# Fitting a minibinder to a LysM domain

The binder covers a surface of short helices and loops on a LysM peptidoglycan-binding domain-containing protein from Chloroflexota. The patch mixes aromatic rings and prolines with polar and charged side chains. All structures and binding effects here are computational predictions, with no experimental measurement behind them.

Target sequence: MSAVPKAEPAKAEHKPAAAQPAAVHETAARMYEVKPGDSLSKIALEVYGNAGRWPEIFEANKDQISNPNMIHPGQKLRIP

Starting binder, 73 residues: SEELEAFLNKLLAGILAYEDNGDREKLRAAYRDFKRYYERNKDKMSPKFRKTLEFYRQYFESLIEEVKKEEAQ

Folding the sequences together gives this model.
Amino acid sequence: MSAVPKAEPAKAEHKPAAAQPAAVHETAARMYEVKPGDSLSKIALEVYGNAGRWPEIFEANKDQISNPNMIHPGQKLRIP
Amino acid sequence: SEELEAFLNKLLAGILAYEDNGDREKLRAAYRDFKRYYERNKDKMSPKFRKTLEFYRQYFESLIEEVKKEEAQ
């Protein structure tokens, strides 16, 4: 086996970044930090260009949002 | 459909009028329009669209409850 000292073969680039399943993670889609004055419809307008898509955000975050109007500044929401 | 999108946009306008400007009357009017539409159409909606309207119902009911608490204080 040639070059037995191959400790250098792009380990920093190929292992974590190239093979990182960030593109396959649902969390890699996007996260949005709620700002003062936000609502799900306003967030949907900003991230999708369509306020009418707010139900998608609500459904993706039902583990932390029980009512669609109960979001708080600093809360991090999944954007599907 | 184009009609359904226009209807949902009107509901959202009522919600946003309340959220942005405190316009309780536009919120209530949108909620009345939502309830009328839902009752007239609940048996002929696709499951996907019914789910969307159920989320709108939760949103409306939460905001209306907020208004009631504010008016009772």

The binder's first helix lies by target Ser39, Lys42 and Ala51, while its third runs across target Trp54, Pro55, Phe58, Glu59, Pro68 and Asn69. Each trial changes the binder and is compared with the parent, the best design up to that point.

## Polar contacts around the patch

What comes of Lys51Tyr + Tyr56His? The pair is far inferior by the score. In the parent, binder Lys51 forms a salt bridge with target Glu59, and binder Tyr56 both rests against and hydrogen-bonds to target Trp54. The variant has no reliable predicted placement. Losing the charge or shrinking the ring could each be responsible, and this trial cannot separate them.

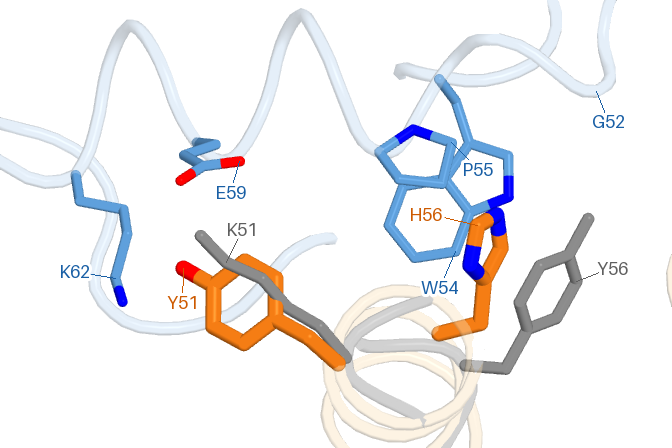
Lys51Tyr + Tyr56His near target Trp54, Pro55 and Glu59, with old side chains gray, new ones orange and target residues blue. Throughout, dashed lines are the polar contacts of just the one model drawn; the text counts only contacts that most of the models share.

How does Glu19Ala fare? By the score, it is far inferior. Glu19, on the binder's first helix, hydrogen-bonds to target Ser39. Alanine's methyl group cannot accept that bond, and the complex becomes uncertain, which suggests that this polar contact helps position the helix.

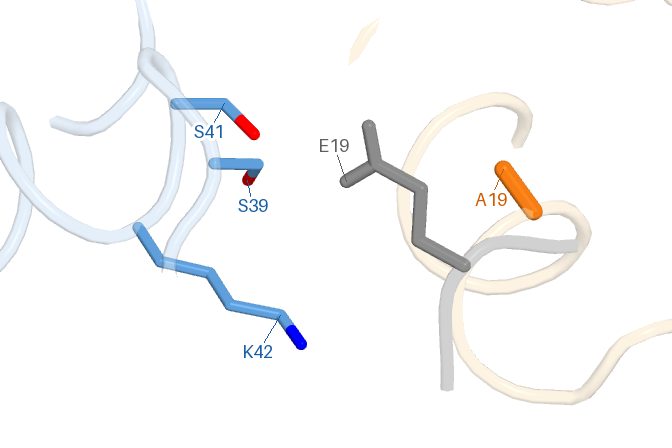
Glu19Ala beside target Ser39, Ser41 and Lys42.

What does Gln58Asn do? It yields a design far inferior by the score. Gln58, on the binder's third helix, lies against target Pro68. Asparagine keeps the amide but is one carbon shorter, so it may fail to reach the proline ring, though there is no dependable pose to check.

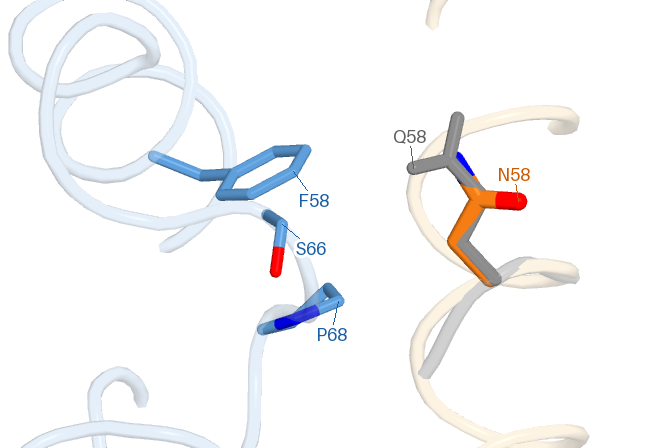
Gln58Asn near target Phe58, Ser66 and Pro68.

And Ser62Ala? This variant is inferior by the score. Binder Ser62 hydrogen-bonds to target Asn69, whereas alanine only grazes target Asn67 and Asn69. The hydroxyl appears to be useful against this amide-rich loop.

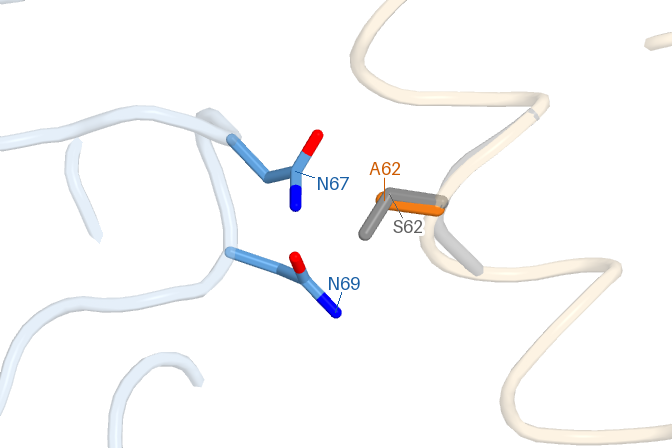
Ser62Ala beside target Asn67 and Asn69.

## The surface between target Trp54 and Pro68

How does Tyr59Met compare? It is far superior by the score and becomes the parent. On the binder's third helix, the old tyrosine and the new methionine both press against target Trp54, Pro68 and Asn69. The partners alone therefore do not explain the gain. A slim, flexible, nonpolar chain may fit among them more comfortably than a rigid ring.

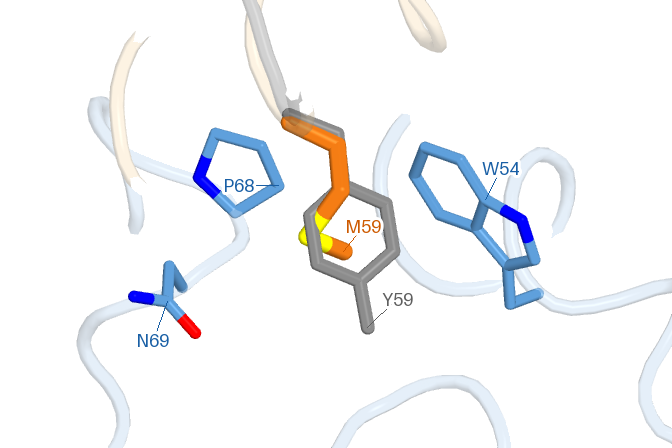
Tyr59Met among target Trp54, Pro68 and Asn69.

What follows from Met59Lys? The result is far inferior by the score. Lysine still lies on target Trp54 and makes hydrogen bonds to target Asn69, including its backbone. However, methionine's packing on Pro68 and Asn69 is gone, as is a hydrogen bond from binder Glu66 to that asparagine. The new bonds probably cannot repay the cost of placing a charge on a largely nonpolar surface.

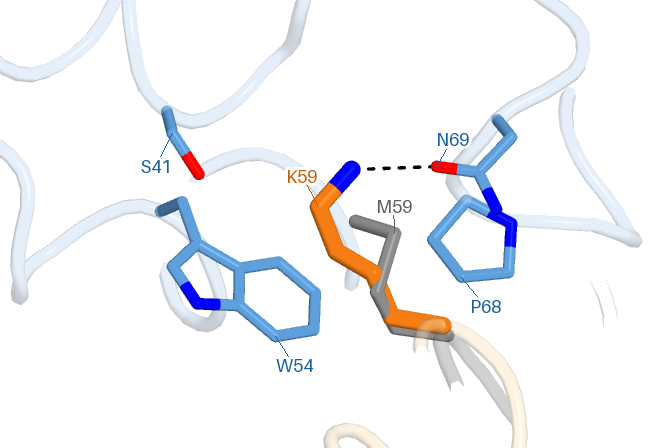
Met59Lys with target Trp54, Pro68 and Asn69.

What about Gln58Met + Lys68Glu? Together they are superior by the score, and both carry forward. Binder Met58 lies against target Phe58 and Pro68, as glutamine does in this parent, but offers those rings a more hydrophobic surface of similar reach. Binder residue 68 makes no lasting target contact as either lysine or glutamate. Methionine is the more obvious explanation, although an indirect effect of the charge reversal cannot be excluded.

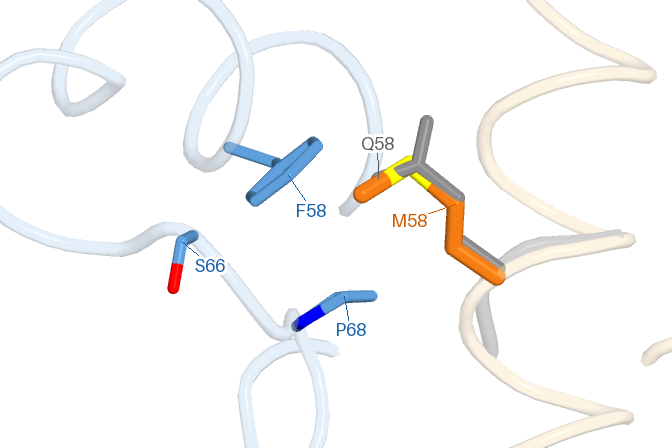
Gln58Met near target Phe58, Ser66 and Pro68.

## The loops at target Ala51 and Asn69

Where does Leu12Met + Ser62Thr stand? The score rates it far inferior. On the binder's first helix, Leu12 touches target Ala51, and methionine extends to Gly52 and Trp54 as well. On the third, threonine keeps serine's hydrogen bond to target Asn67 and its packing on Asn69, but loses the bond to Asn69.

The neighbors shift too. Binder Tyr56 trades its hydrogen bond to target Trp54 for one to the Gly52 backbone and settles against Pro55, while binder Met59 stops packing on target Asn69. The added bulk seems to disturb the fit, but neither change can be blamed individually.

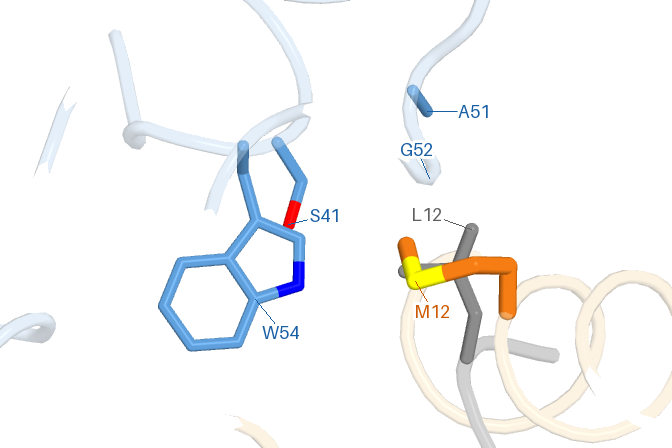
Leu12Met near target Ala51, Gly52 and Trp54.

What happens with Leu12Arg? This change is far inferior by the score. Arginine retains leucine's contact with target Ala51 and reaches Gly52, but binder Glu19 loses a hydrogen bond to target Ser41. As in the previous trial, a longer side chain touches more of the target while a contact elsewhere gives way, suggesting that compact leucine suits the space.

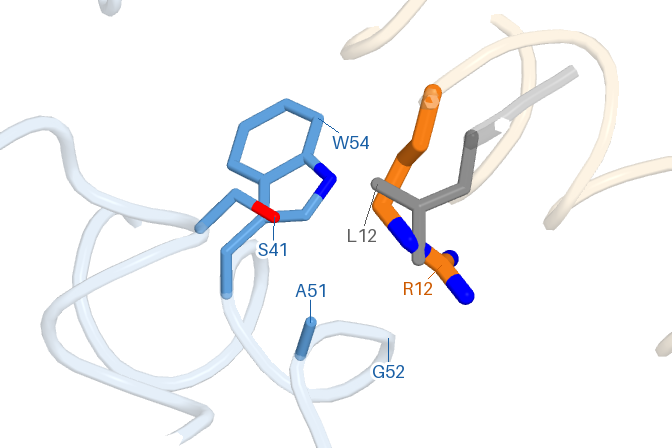
Leu12Arg near target Ser41, Ala51, Gly52 and Trp54.

How does Ser62Leu turn out? By the score it is far inferior to the parent. Binder Ser62 nestles against target Asn69 and hydrogen-bonds to both Asn67 and Asn69. Leucine can make neither bond and needs more room, and the binder's position becomes uncertain. Alongside the milder loss with alanine, this suggests that both small size and a hydroxyl matter.

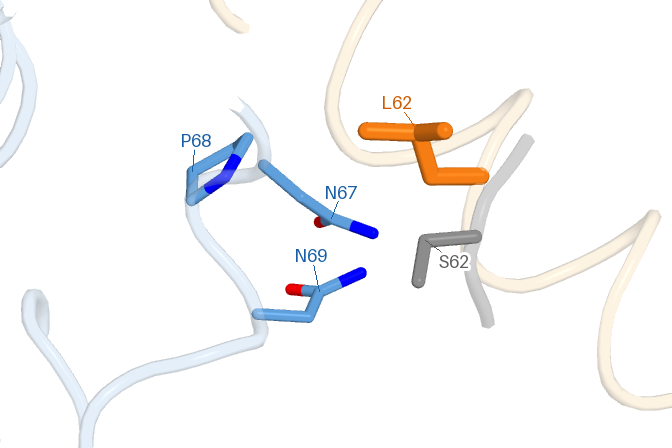
Ser62Leu beside target Asn67, Pro68 and Asn69.

## Along and beside the third helix

What is the effect of Lys51Asn + Met59Trp? The combination proves far inferior by the score, and no convincing complex is predicted. Asparagine cannot reproduce binder Lys51's salt bridge to target Glu59. Tryptophan puts a large, rigid ring where methionine fits among target Trp54, Pro68 and Asn69. Crowding would agree with the earlier preference for methionine over tyrosine, but the lost charge may also account for the result.

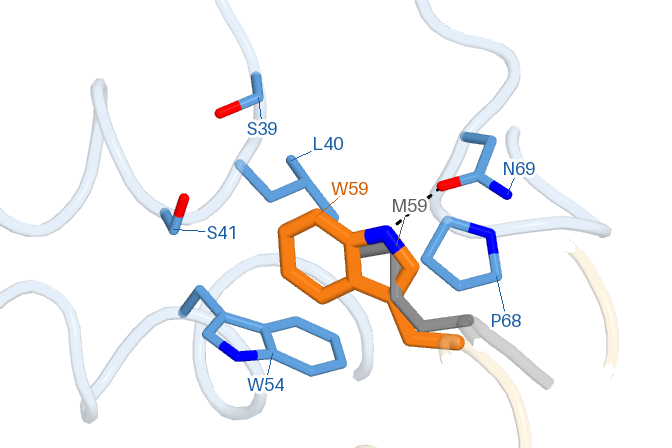
Met59Trp among target Ser41, Trp54, Pro68 and Asn69.

What does Glu70Met bring? It is about level with the parent by the score and is not kept. Near the end of the binder's third helix, neither side chain touches the target consistently. Methionine presumably offers little without a surface to cover.

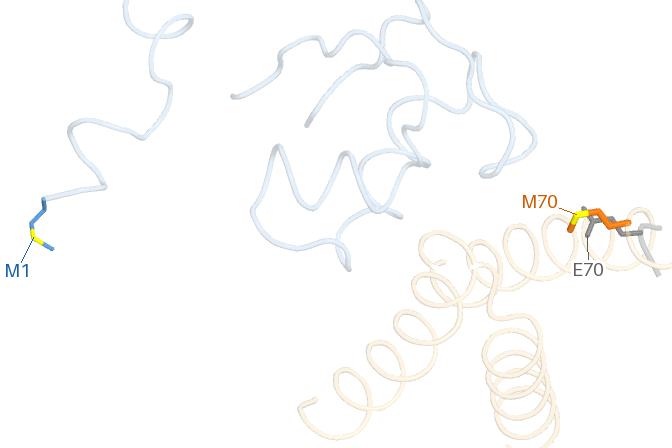
Glu70Met shown with target Met1.

How about Tyr18Gln + Glu66Met? The score is essentially unchanged, so the parent stays. Residue 18, on the binder's first helix, has no persistent target contact before or after. Binder Glu66 only brushes target Asn69 in this comparison, and methionine makes no regular contact. Neither original side chain seems essential, although opposing effects could cancel.

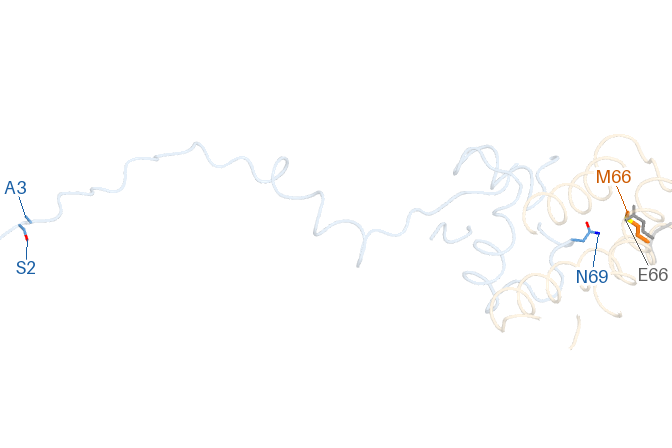
Glu66Met shown with target Ser2, Ala3 and Asn69.

What of Tyr18Glu? It is far inferior by the score, with no trustworthy placement on the target. The contacts do not explain this, since binder Tyr18 has no stable target partner. Glutamine was tolerated in the preceding pair, so the problem may be the extra negative charge next to binder Glu19 and Asp20.

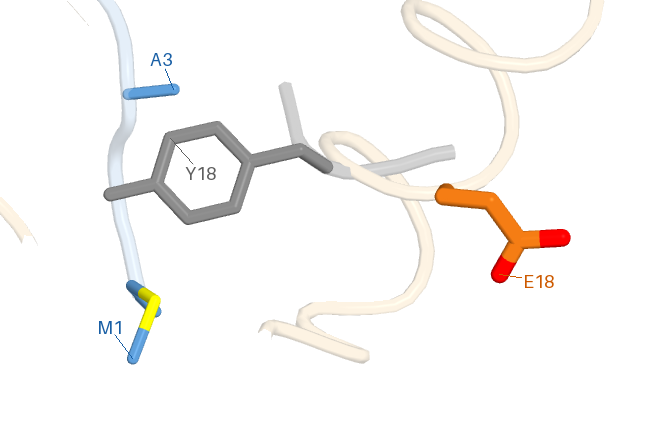
Tyr18Glu shown with target Met1 and Ala3.

How does Leu63Met perform? It comes out superior by the score and becomes the parent. Both side chains lie against target Asn69, and farther along the third helix, binder Lys51 now packs against its salt-bridge partner, target Glu59. The unbranched methionine may let the helix settle a little differently.

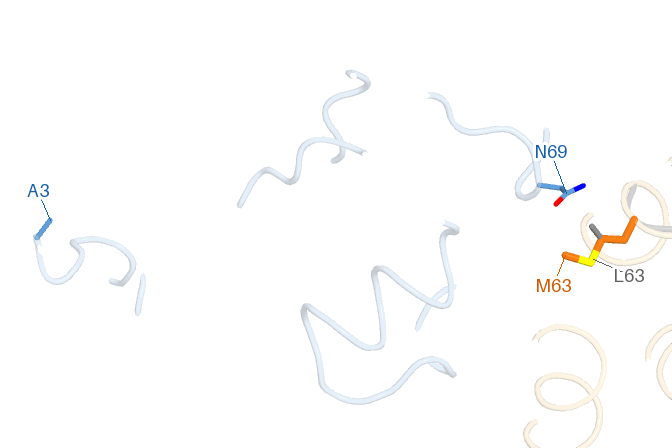
Leu63Met shown with target Ala3 and Asn69.

What results from Tyr56Arg? The variant is far inferior by the score and is set aside. Binder Tyr56 provides target Trp54 with both a ring to rest against and a hydrogen-bond partner. Arginine can stack on aromatic rings, but it is charged and flexible, and its pose here is unresolved. Together with the earlier pair containing histidine, this suggests that tyrosine's particular shape and hydroxyl suit the site.

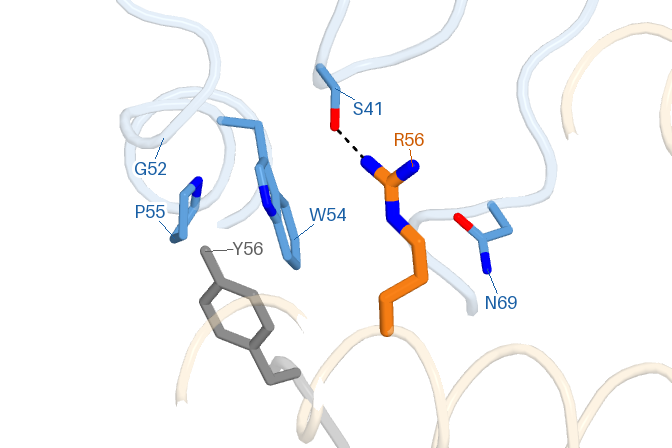
Tyr56Arg near target Gly52, Trp54 and Pro55.

## What the target surface favors

The best design carries Gln58Met, Tyr59Met, Leu63Met and Lys68Glu. It is far superior to the starting binder by the score, and its interface is predicted with confidence.

Final sequence: SEELEAFLNKLLAGILAYEDNGDREKLRAAYRDFKRYYERNKDKMSPKFRKTLEFYRMMFESMIEEVEKEEAQ

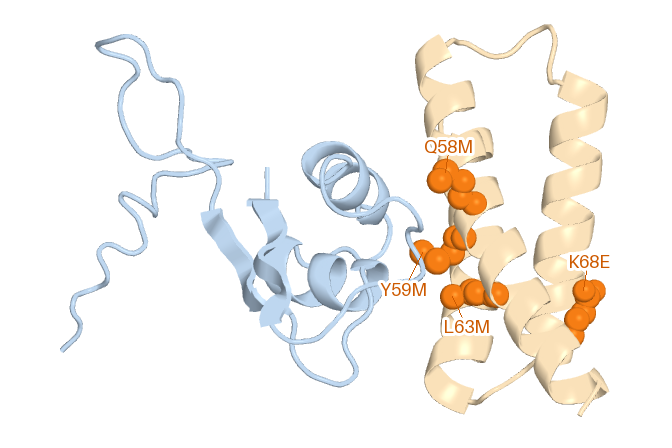
The final complex, with the target pale blue, the binder pale orange and side chains that differ from the start as orange spheres.

The predictions favor a hydrophobic center on the binder's third helix. Binder Phe55, never varied here, covers target Trp54, Pro55, Phe58 and Glu59, while binder Tyr56 packs and hydrogen-bonds against target Trp54. Flexible methionines suit binder position 59, among target Trp54, Pro68 and Asn69, and position 63, against Asn69. Methionine also appears to suit binder position 58, over target Phe58 and Pro68, though it arrived with a second change.

Around that center, the models favor specific polar partners: binder Glu19 for target Ser39 and Ser41, and a small binder Ser62 for target Asn67 and Asn69. Binder Glu66 also bonds to Asn69 in the final model but seems less important. Salt bridges join binder Asp20 to target Lys42 and binder Lys51 to target Glu59, though neither was tested alone. Compact binder Leu12 suits target Ala51.

On the binder, the predictions argue against positive charge at 12, 56 or 59, glutamate at 18, a shortened side chain at 19 or 58, large rings at 59 and added bulk at 62. Touching more of this target is not enough, and the favored side chains are those that fit while leaving their neighbors' contacts intact.